# A nanobody against a bacterial redoxin domain protein

The starting design was a 114-residue nanobody set against a bacterial redoxin domain-containing protein, with all three of its binding loops (CDRs) in contact. Every structure and binding outcome described here came from computational prediction, with nothing measured.

Target sequence: MFKKVIWTGLLLAFFAVWQFSGCSKKSNEGNSKTAGTSSKQTAGAAKTSANSQTPLNKMKTNPGTEKSVNNAAPENVLSANIKQYMKKLQIQAPIKSVEAMDFTGVNLNGETVKLSDYRGKVVFLNFWATWCPWCVKEMPSMQTLLEKMQKTNGKNFVILAVDAGESKSQVVKWLKDKNLKFDFVLDPKSQINGMYGVRGLPSTYIVRKNGRILGRAVGARDWATEASYKLFEALLKE

Starting nanobody: QVQLVESGGGLVQAEGSLRLSCLVSGDVSSMGILGWYRQAPGKQREFVARIYYNGKTEYADSVRGRFTISKDNSKKTLYLQMGSLQPEDTAVYYCRLELFDEYWGQGTQVTVSS

Predicted starting complex, target first:
Amino acid sequence: MFKKVIWTGLLLAFFAVWQFSGCSKKSNEGNSKTAGTSSKQTAGAAKTSANSQTPLNKMKTNPGTEKSVNNAAPENVLSANIKQYMKKLQIQAPIKSVEAMDFTGVNLNGETVKLSDYRGKVVFLNFWATWCPWCVKEMPSMQTLLEKMQKTNGKNFVILAVDAGESKSQVVKWLKDKNLKFDFVLDPKSQINGMYGVRGLPSTYIVRKNGRILGRAVGARDWATEASYKLFEALLKE
Amino acid sequence: QVQLVESGGGLVQAEGSLRLSCLVSGDVSSMGILGWYRQAPGKQREFVARIYYNGKTEYADSVRGRFTISKDNSKKTLYLQMGSLQPEDTAVYYCRLELFDEYWGQGTQVTVSS
Repeated sequence: MFKKVIWTGLLLAFFAVWQFSGCSKKSNEGNSKTAGTSSKQTAGAAKTSANSQTPLNKMKTNPGTEKSVNNAAPENVLSANIKQYMKKLQIQAPIKSVEAMDFTGVNLNGETVKLSDYRGKVVFLNFWATWCPWCVKEMPSMQTLLEKMQKTNGKNFVILAVDAGESKSQVVKWLKDKNLKFDFVLDPKSQINGMYGVRGLPSTYIVRKNGRILGRAVGARDWATEASYKLFEALLKE
Repeated sequence: QVQLVESGGGLVQAEGSLRLSCLVSGDVSSMGILGWYRQAPGKQREFVARIYYNGKTEYADSVRGRFTISKDNSKKTLYLQMGSLQPEDTAVYYCRLELFDEYWGQGTQVTVSS
């Protein structure tokens, strides 16, 4: 009711056609994905002529600066192993390297938290809500990943779980019996969600030690897999 | 749905100036990279300038010092201030937004007469 009204605005973002493992099963049909996939497949047509729809593939037409541009973007050069693990986990890399947008939030203890406070750490930036079944479903595997990475790397790996649109009391009540060791951040007005363009839950951004975005995962995953462990171990060694 | 709409193109004399605008609409991450590309007749589309969300800018060598990219986040508008225009700058100019996906405007024609 008020949840539906609030979620009608967020439902357009929330049901923004893509809820593979999100909180809306209708978006998992991929109907709009088929249409959207057509436009994305237009980018795929670049295979034949490096067509104009992927002018970044044609950045080599930027003479003289191609070397300097390439030098300016070496941070987005991914090793073949990292690319392979990202593919297995269906983590989409950004087209160009970008720094994760900083934000200020409040944790469950009322303390201010900034994403920039986590420089030097690998940050698993998770967007979730207590009402989101797929968010809840992936959390045990997230906890397993956290424990495995922290066993050898300590607090150099963190899960920063940003709660979408809920009060502190709702989140604390929900967490009472969950035994999750995440760093929770409140986003009651969904401002951090909006900054990150989060349209469906769960969504996860992976932030490297230098603060740049490795990629985004839309929908739930099993994070307790060898591909996941090897991905995060590689990021931690950077 | 993300849409990009360019405006401000036209005919201008050599050494003249022109300001292009690109209105960005739809729900997009604030981290999106905005840029200008151009395509002259019979040539491949080429990079002109881009601006990151933190204000960092990059320019093609052919336009550095003559063109200035900027944006106004409150108006969701990307700008390209073009100065010291030459006939070689004649092209269709395209606005681009990219992060995980890419979006293009339909372009605006700039014609520089000698």

Residues are numbered sequentially along each chain, without an antibody numbering scheme.

CDR1 lay along the target's Met195 and Tyr196, with the binder's Met31 nestled among target residues Ala100, Met101, Tyr196 and Ile213. From CDR2, Tyr53 hydrogen-bonded to the backbone of the target's Glu99 and Ala100. CDR3 supplied Leu99, which paired backbones with the target's Ile95, and Phe100, which rested between a target loop and neighboring strands.

## The CDR1 and CDR3 contacts

The first design changed serine 30 to leucine. The serine lay against the target's Met101 and Met195 and shared a backbone hydrogen bond with the latter. What happened to predicted binding was that it went down. Leucine kept those contacts, though the pose shifted. Methionines usually welcome a hydrophobic neighbor, but room may have been short here.

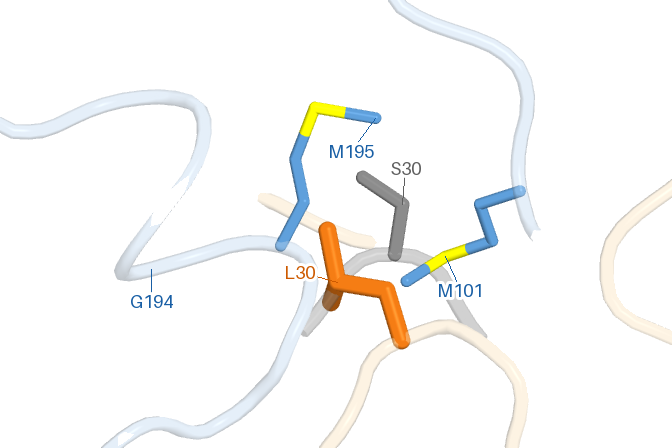
Serine 30 to leucine beside Met101, Gly194 and Met195, with the old side chain gray, the new one orange and target residues blue. Each close-up shows one of several predicted models, with close polar atoms joined by dashes; the description keeps to bonds found in a majority of the models.

Three swaps came together in CDR3: leucine 99 to phenylalanine, phenylalanine 100 to leucine and aspartate 101 to tyrosine. Leu99 had touched the target's Ile95 and Val98, and Asp101 had grazed Gln92 and Ile95. Phe100 had contacted the target's Gln92, Ala93, Pro94, Tyr205, Gly215 and Arg216. The short version for this trio: likely far worse binding. The nanobody could not be placed with confidence, and no single swap can be blamed.

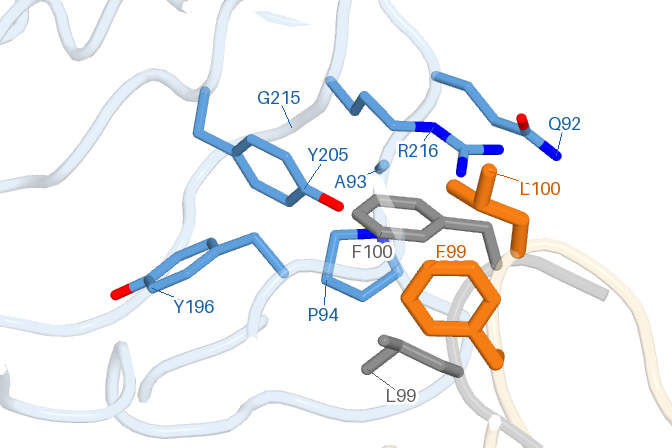
Leucine 99 to phenylalanine and phenylalanine 100 to leucine, laid onto the earlier pose near the target's Pro94, Tyr196 and Tyr205.

Next came serine 29 to valine. The serine hydrogen-bonded to the backbone of the target's Met195 and leaned on Tyr196. It seemed from the prediction that valine was unfavorable to binding. It touched only the target's Gly197, and as the pose moved, the binder's Asp27 lost its backbone hydrogen bond to the target's Arg199. Valine has no polar group to offer an exposed backbone, which probably explained the drop.

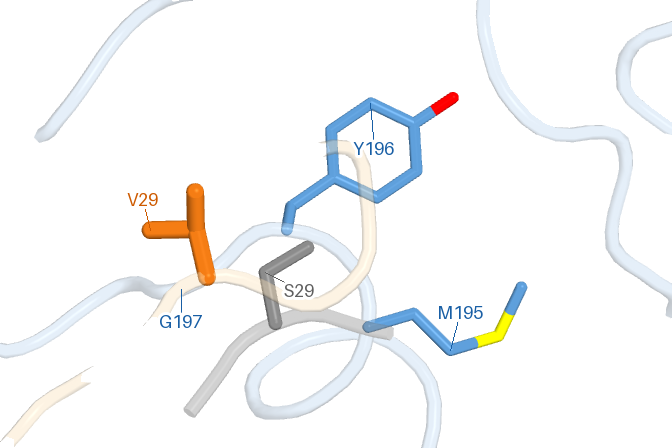
Serine 29 to valine beside the target's Met195, Tyr196 and Gly197.

## Around the target's Lys96 and Ser97

In CDR2, a design swapped tyrosine 52 to arginine. The tyrosine had only brushed the target's Lys96. My guess from the model was that arginine strengthened binding. In a different pose, it hydrogen-bonded to the backbone of the target's Ser97. A long, flexible hydrogen-bond donor plausibly reached what the stiff ring could not. This became the best design so far, and Arg52 was carried forward.

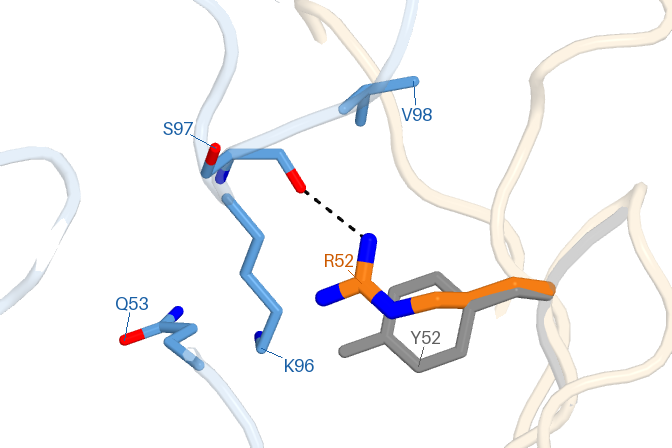
Tyrosine 52 to arginine near the target's Lys96, Ser97 and Val98, with the old binder laid onto the new pose.

The following swap was arginine 96 to glycine. This binder arginine sat close to the target's Lys96, placing two positive charges together. With glycine there, the nanobody was predicted to bind worse. The pose shifted, and the new residue made no lasting target contact. Any relief from repulsion may have been outweighed by glycine loosening the base of CDR3.

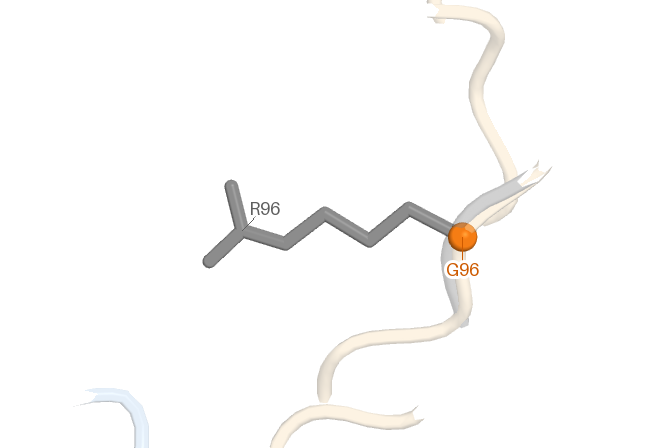
Arginine 96 to glycine, with the old binder laid onto the new pose and no target residue close enough to draw.

## Aromatic side chains in CDR3 and CDR1

Another design took phenylalanine 100 to tryptophan, at the site lined by the target's Pro94, Tyr205 and Gly215. Computed binding went down sharply. Tryptophan touched the same target residues, but the nanobody adopted a different pose. The double ring was perhaps too large to sit there without displacing the rest of the interface.

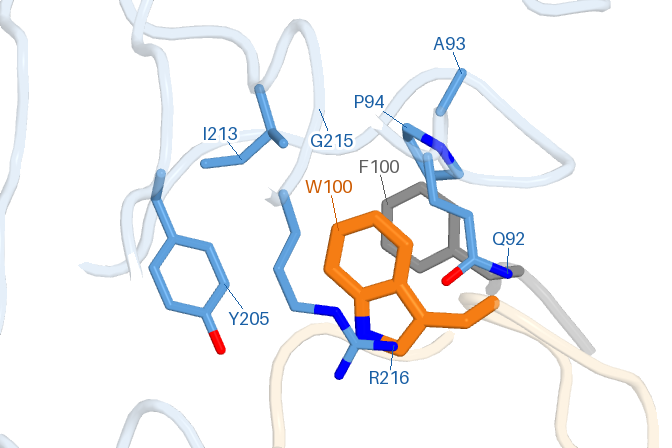
Tryptophan replacing phenylalanine 100 among the target's Pro94, Tyr205 and Gly215, with the old binder laid onto the new pose.

CDR1 then received serine 30 to tryptophan, where the serine still touched the target's Met101 and bonded to Met195's backbone. In short, the forecast was worse binding. Tryptophan only skimmed the two methionines. The binder's Met31 lost the target's Ala100, its Tyr53 lost Glu99, and its Arg52 moved near the like-charged Arg212. As with leucine, bulk seemed to nudge the loop out of place.

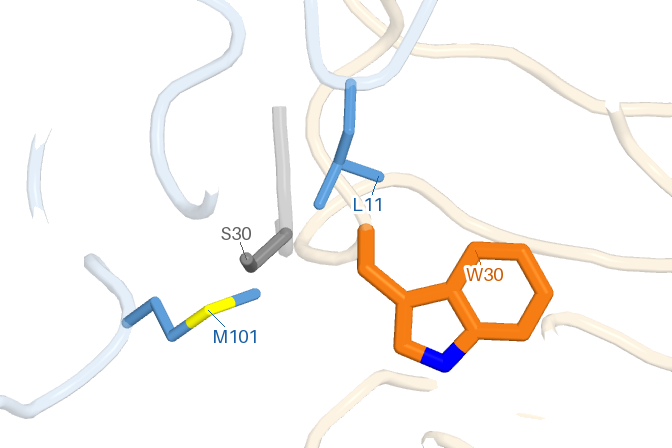
Serine 30 to tryptophan near the target's Leu11 and Met101, with the old binder laid onto the new pose.

Further along CDR3 came tyrosine 103 to serine. The tyrosine had no consistent contact with the target. The swap appeared strongly unfavorable to predicted binding. Serine made no consistent contact either, yet the pose changed. Target contacts did not explain this result, though the ring may have supported the loop from within the nanobody.

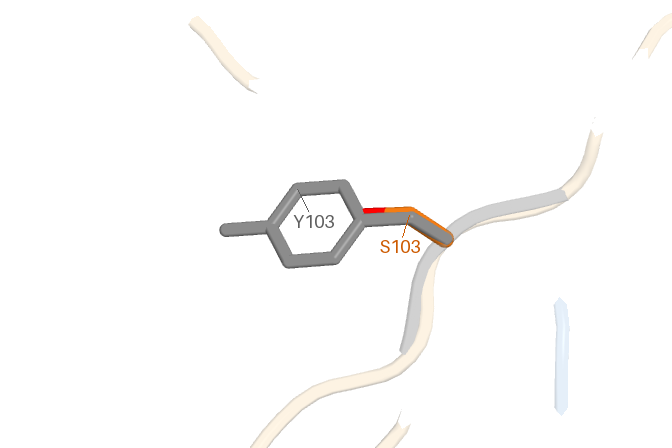
Tyrosine 103 to serine, with the old binder laid onto the new pose and no target residue within drawing range.

## CDR1 along the target's Met195 to Arg199

One design changed aspartate 27 to glutamate. The aspartate rested against the target's Arg199. My reading of the prediction was that this left binding about unchanged. Glutamate met the same arginine in a shifted pose, suggesting that either acid could serve a flexible, positive partner. Asp27 stayed.

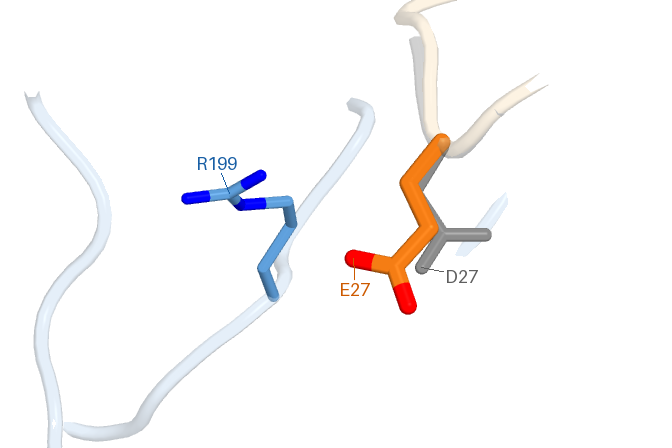
Aspartate 27 to glutamate beside the target's Arg199, with the old binder laid onto the new pose.

Then came serine 29 to asparagine, replacing the residue that bonded to the target's Met195 backbone and touched Tyr196. With this swap made, the nanobody was expected to bind better. Asparagine hydrogen-bonded to the target's Tyr196 backbone and to Tyr205, while touching Tyr196 and Gly197. As the pose adjusted, the binder's Tyr53 gained a bond to the target's Met101 backbone. An amide can both donate and accept hydrogen bonds, which likely suited this polar spot. Asn29 joined Arg52 in the best design so far.

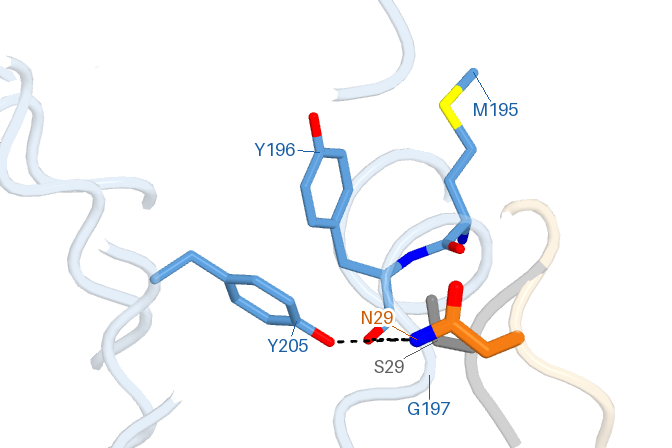
Serine 29 to asparagine among the target's Met195, Tyr196, Gly197 and Tyr205.

The next design swapped that asparagine 29 to tyrosine, at the link to the target's Tyr196 and Tyr205. What the model showed for binding was a steep fall. Tyrosine found no stable contact, and the binder's Tyr53 lost its bonds to the target's Glu99 and Met101. A new bond from the binder's Asp101 to the target's Gln92 did not compensate. The position apparently needed a side chain that was compact as well as polar.

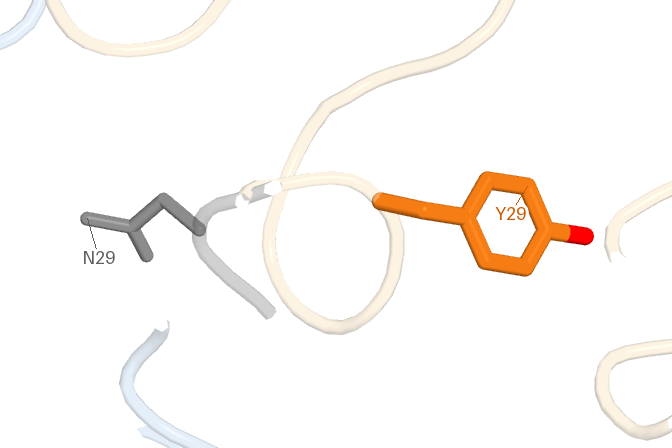
Asparagine 29 to tyrosine, with the old binder laid onto the new pose and no target residue near enough to show.

## The CDR3 tip and the middle of CDR1

Phenylalanine 100 to valine revisited the ring seated between the target's Pro94 and Tyr205. The short version for valine: far worse predicted binding. No dependable pose emerged. Valine probably left too much of the site empty, which, alongside the tryptophan result, suggested a close fit for phenylalanine.

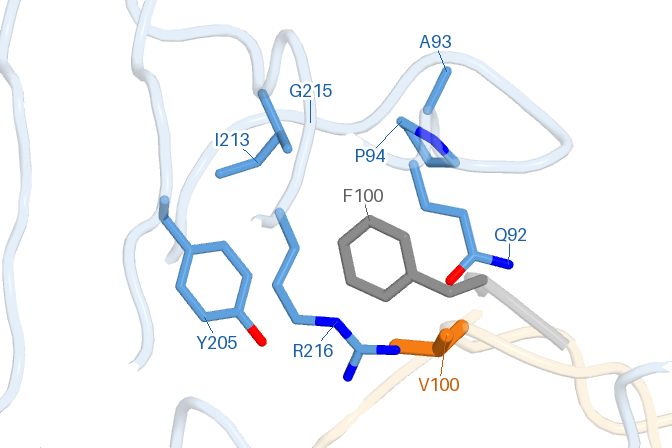
Phenylalanine 100 to valine, laid onto the earlier pose among the target's Pro94, Tyr205 and Gly215.

A combined design made three swaps: serine 30 to proline, glycine 32 to alanine and aspartate 101 to glutamate. Ser30 had contacted the target's Met101 and Met195, Gly32 had no regular partner, and Asp101 had grazed the target's Gln92 and Ile95. Together they seemed favorable to computed binding. In a different pose, proline touched Met195 without the old backbone bond, alanine still had no partner, and glutamate grazed the same pair.

These contacts did not account for the gain. Proline and alanine may have stiffened CDR1, but no swap was tested alone. All three were carried into the best design so far.

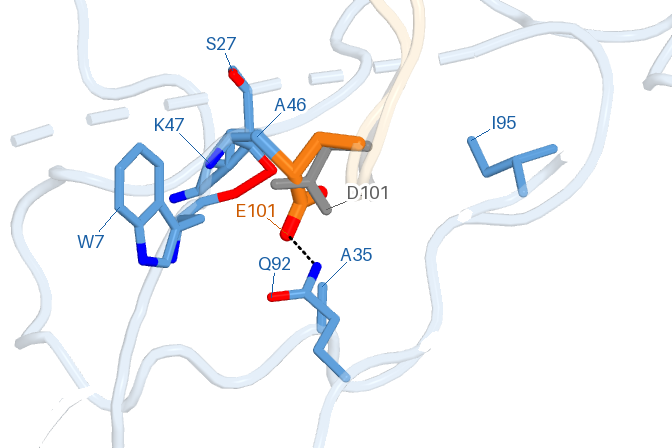
Aspartate 101 to glutamate, with the old binder laid onto the new pose and target residues including Gln92 and Ile95.

## The arginines facing the target's Lys96

In CDR2, arginine 50 to glutamine altered a residue that pressed against the target's Lys96 despite their shared charge. My guess, going by the model, was that binding stayed about the same. Glutamine hydrogen-bonded to the lysine, as did the binder's Tyr37 after a shift in pose. The friendlier chemistry brought no clear gain, perhaps because water already softened the repulsion. Arg50 was kept.

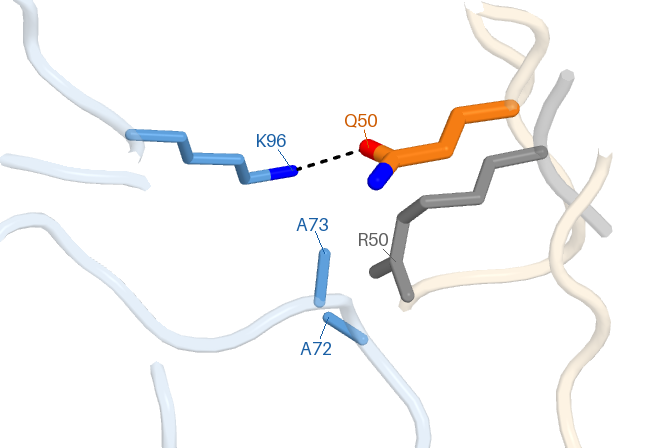
Arginine 50 to glutamine near the target's Ala72, Ala73 and Lys96.

Arginine 96 to leucine replaced the binder's other positive charge near that lysine. With leucine in place, the nanobody was predicted to bind about equally well. The pose shifted, and leucine had no persistent target contact. Set beside the glycine result, this suggested that having a substantial side chain mattered more than its charge. Arg96 remained.

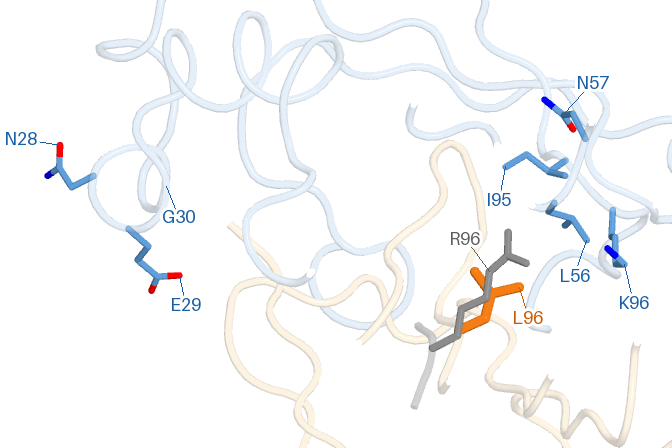
Arginine 96 to leucine near the target's Ile95 and Lys96.

## What the target wants

The best design overall carried Asn29, Pro30, Ala32, Arg52 and Glu101. It was predicted to bind far better than the start, with a confidently modelled interface.

Final nanobody: QVQLVESGGGLVQAEGSLRLSCLVSGDVNPMAILGWYRQAPGKQREFVARIRYNGKTEYADSVRGRFTISKDNSKKTLYLQMGSLQPEDTAVYYCRLELFEEYWGQGTQVTVSS

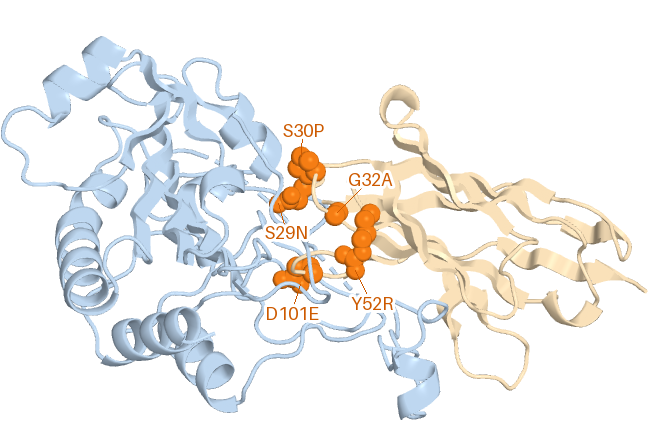
The final complex, with the target pale blue, the binder pale orange and side chains that differ from the start as orange spheres.

The predictions favored phenylalanine at binder position 100, against the target's Pro94, Tyr205 and Gly215. They also favored hydrogen bonds to exposed target backbone, from a compact amide at binder position 29 and an arginine at 52. Proline 30, alanine 32 and glutamate 101 were favored as a set.

The binder's Met31 and Leu99 provided hydrophobic packing, and its Tyr53 bonded to the target backbone from Glu99 to Met101, though none was varied alone. The binder's Asp27 and Glu98 formed salt bridges with the target's Arg199 and Lys96, respectively.

On the binder, the predictions argued against tryptophan or valine at 100, leucine or tryptophan at 30, and valine or tyrosine at 29. They also discouraged glycine at 96 and serine at 103, where side chains may shape CDR3. Removing either positive charge near the target's Lys96 offered no clear predicted benefit.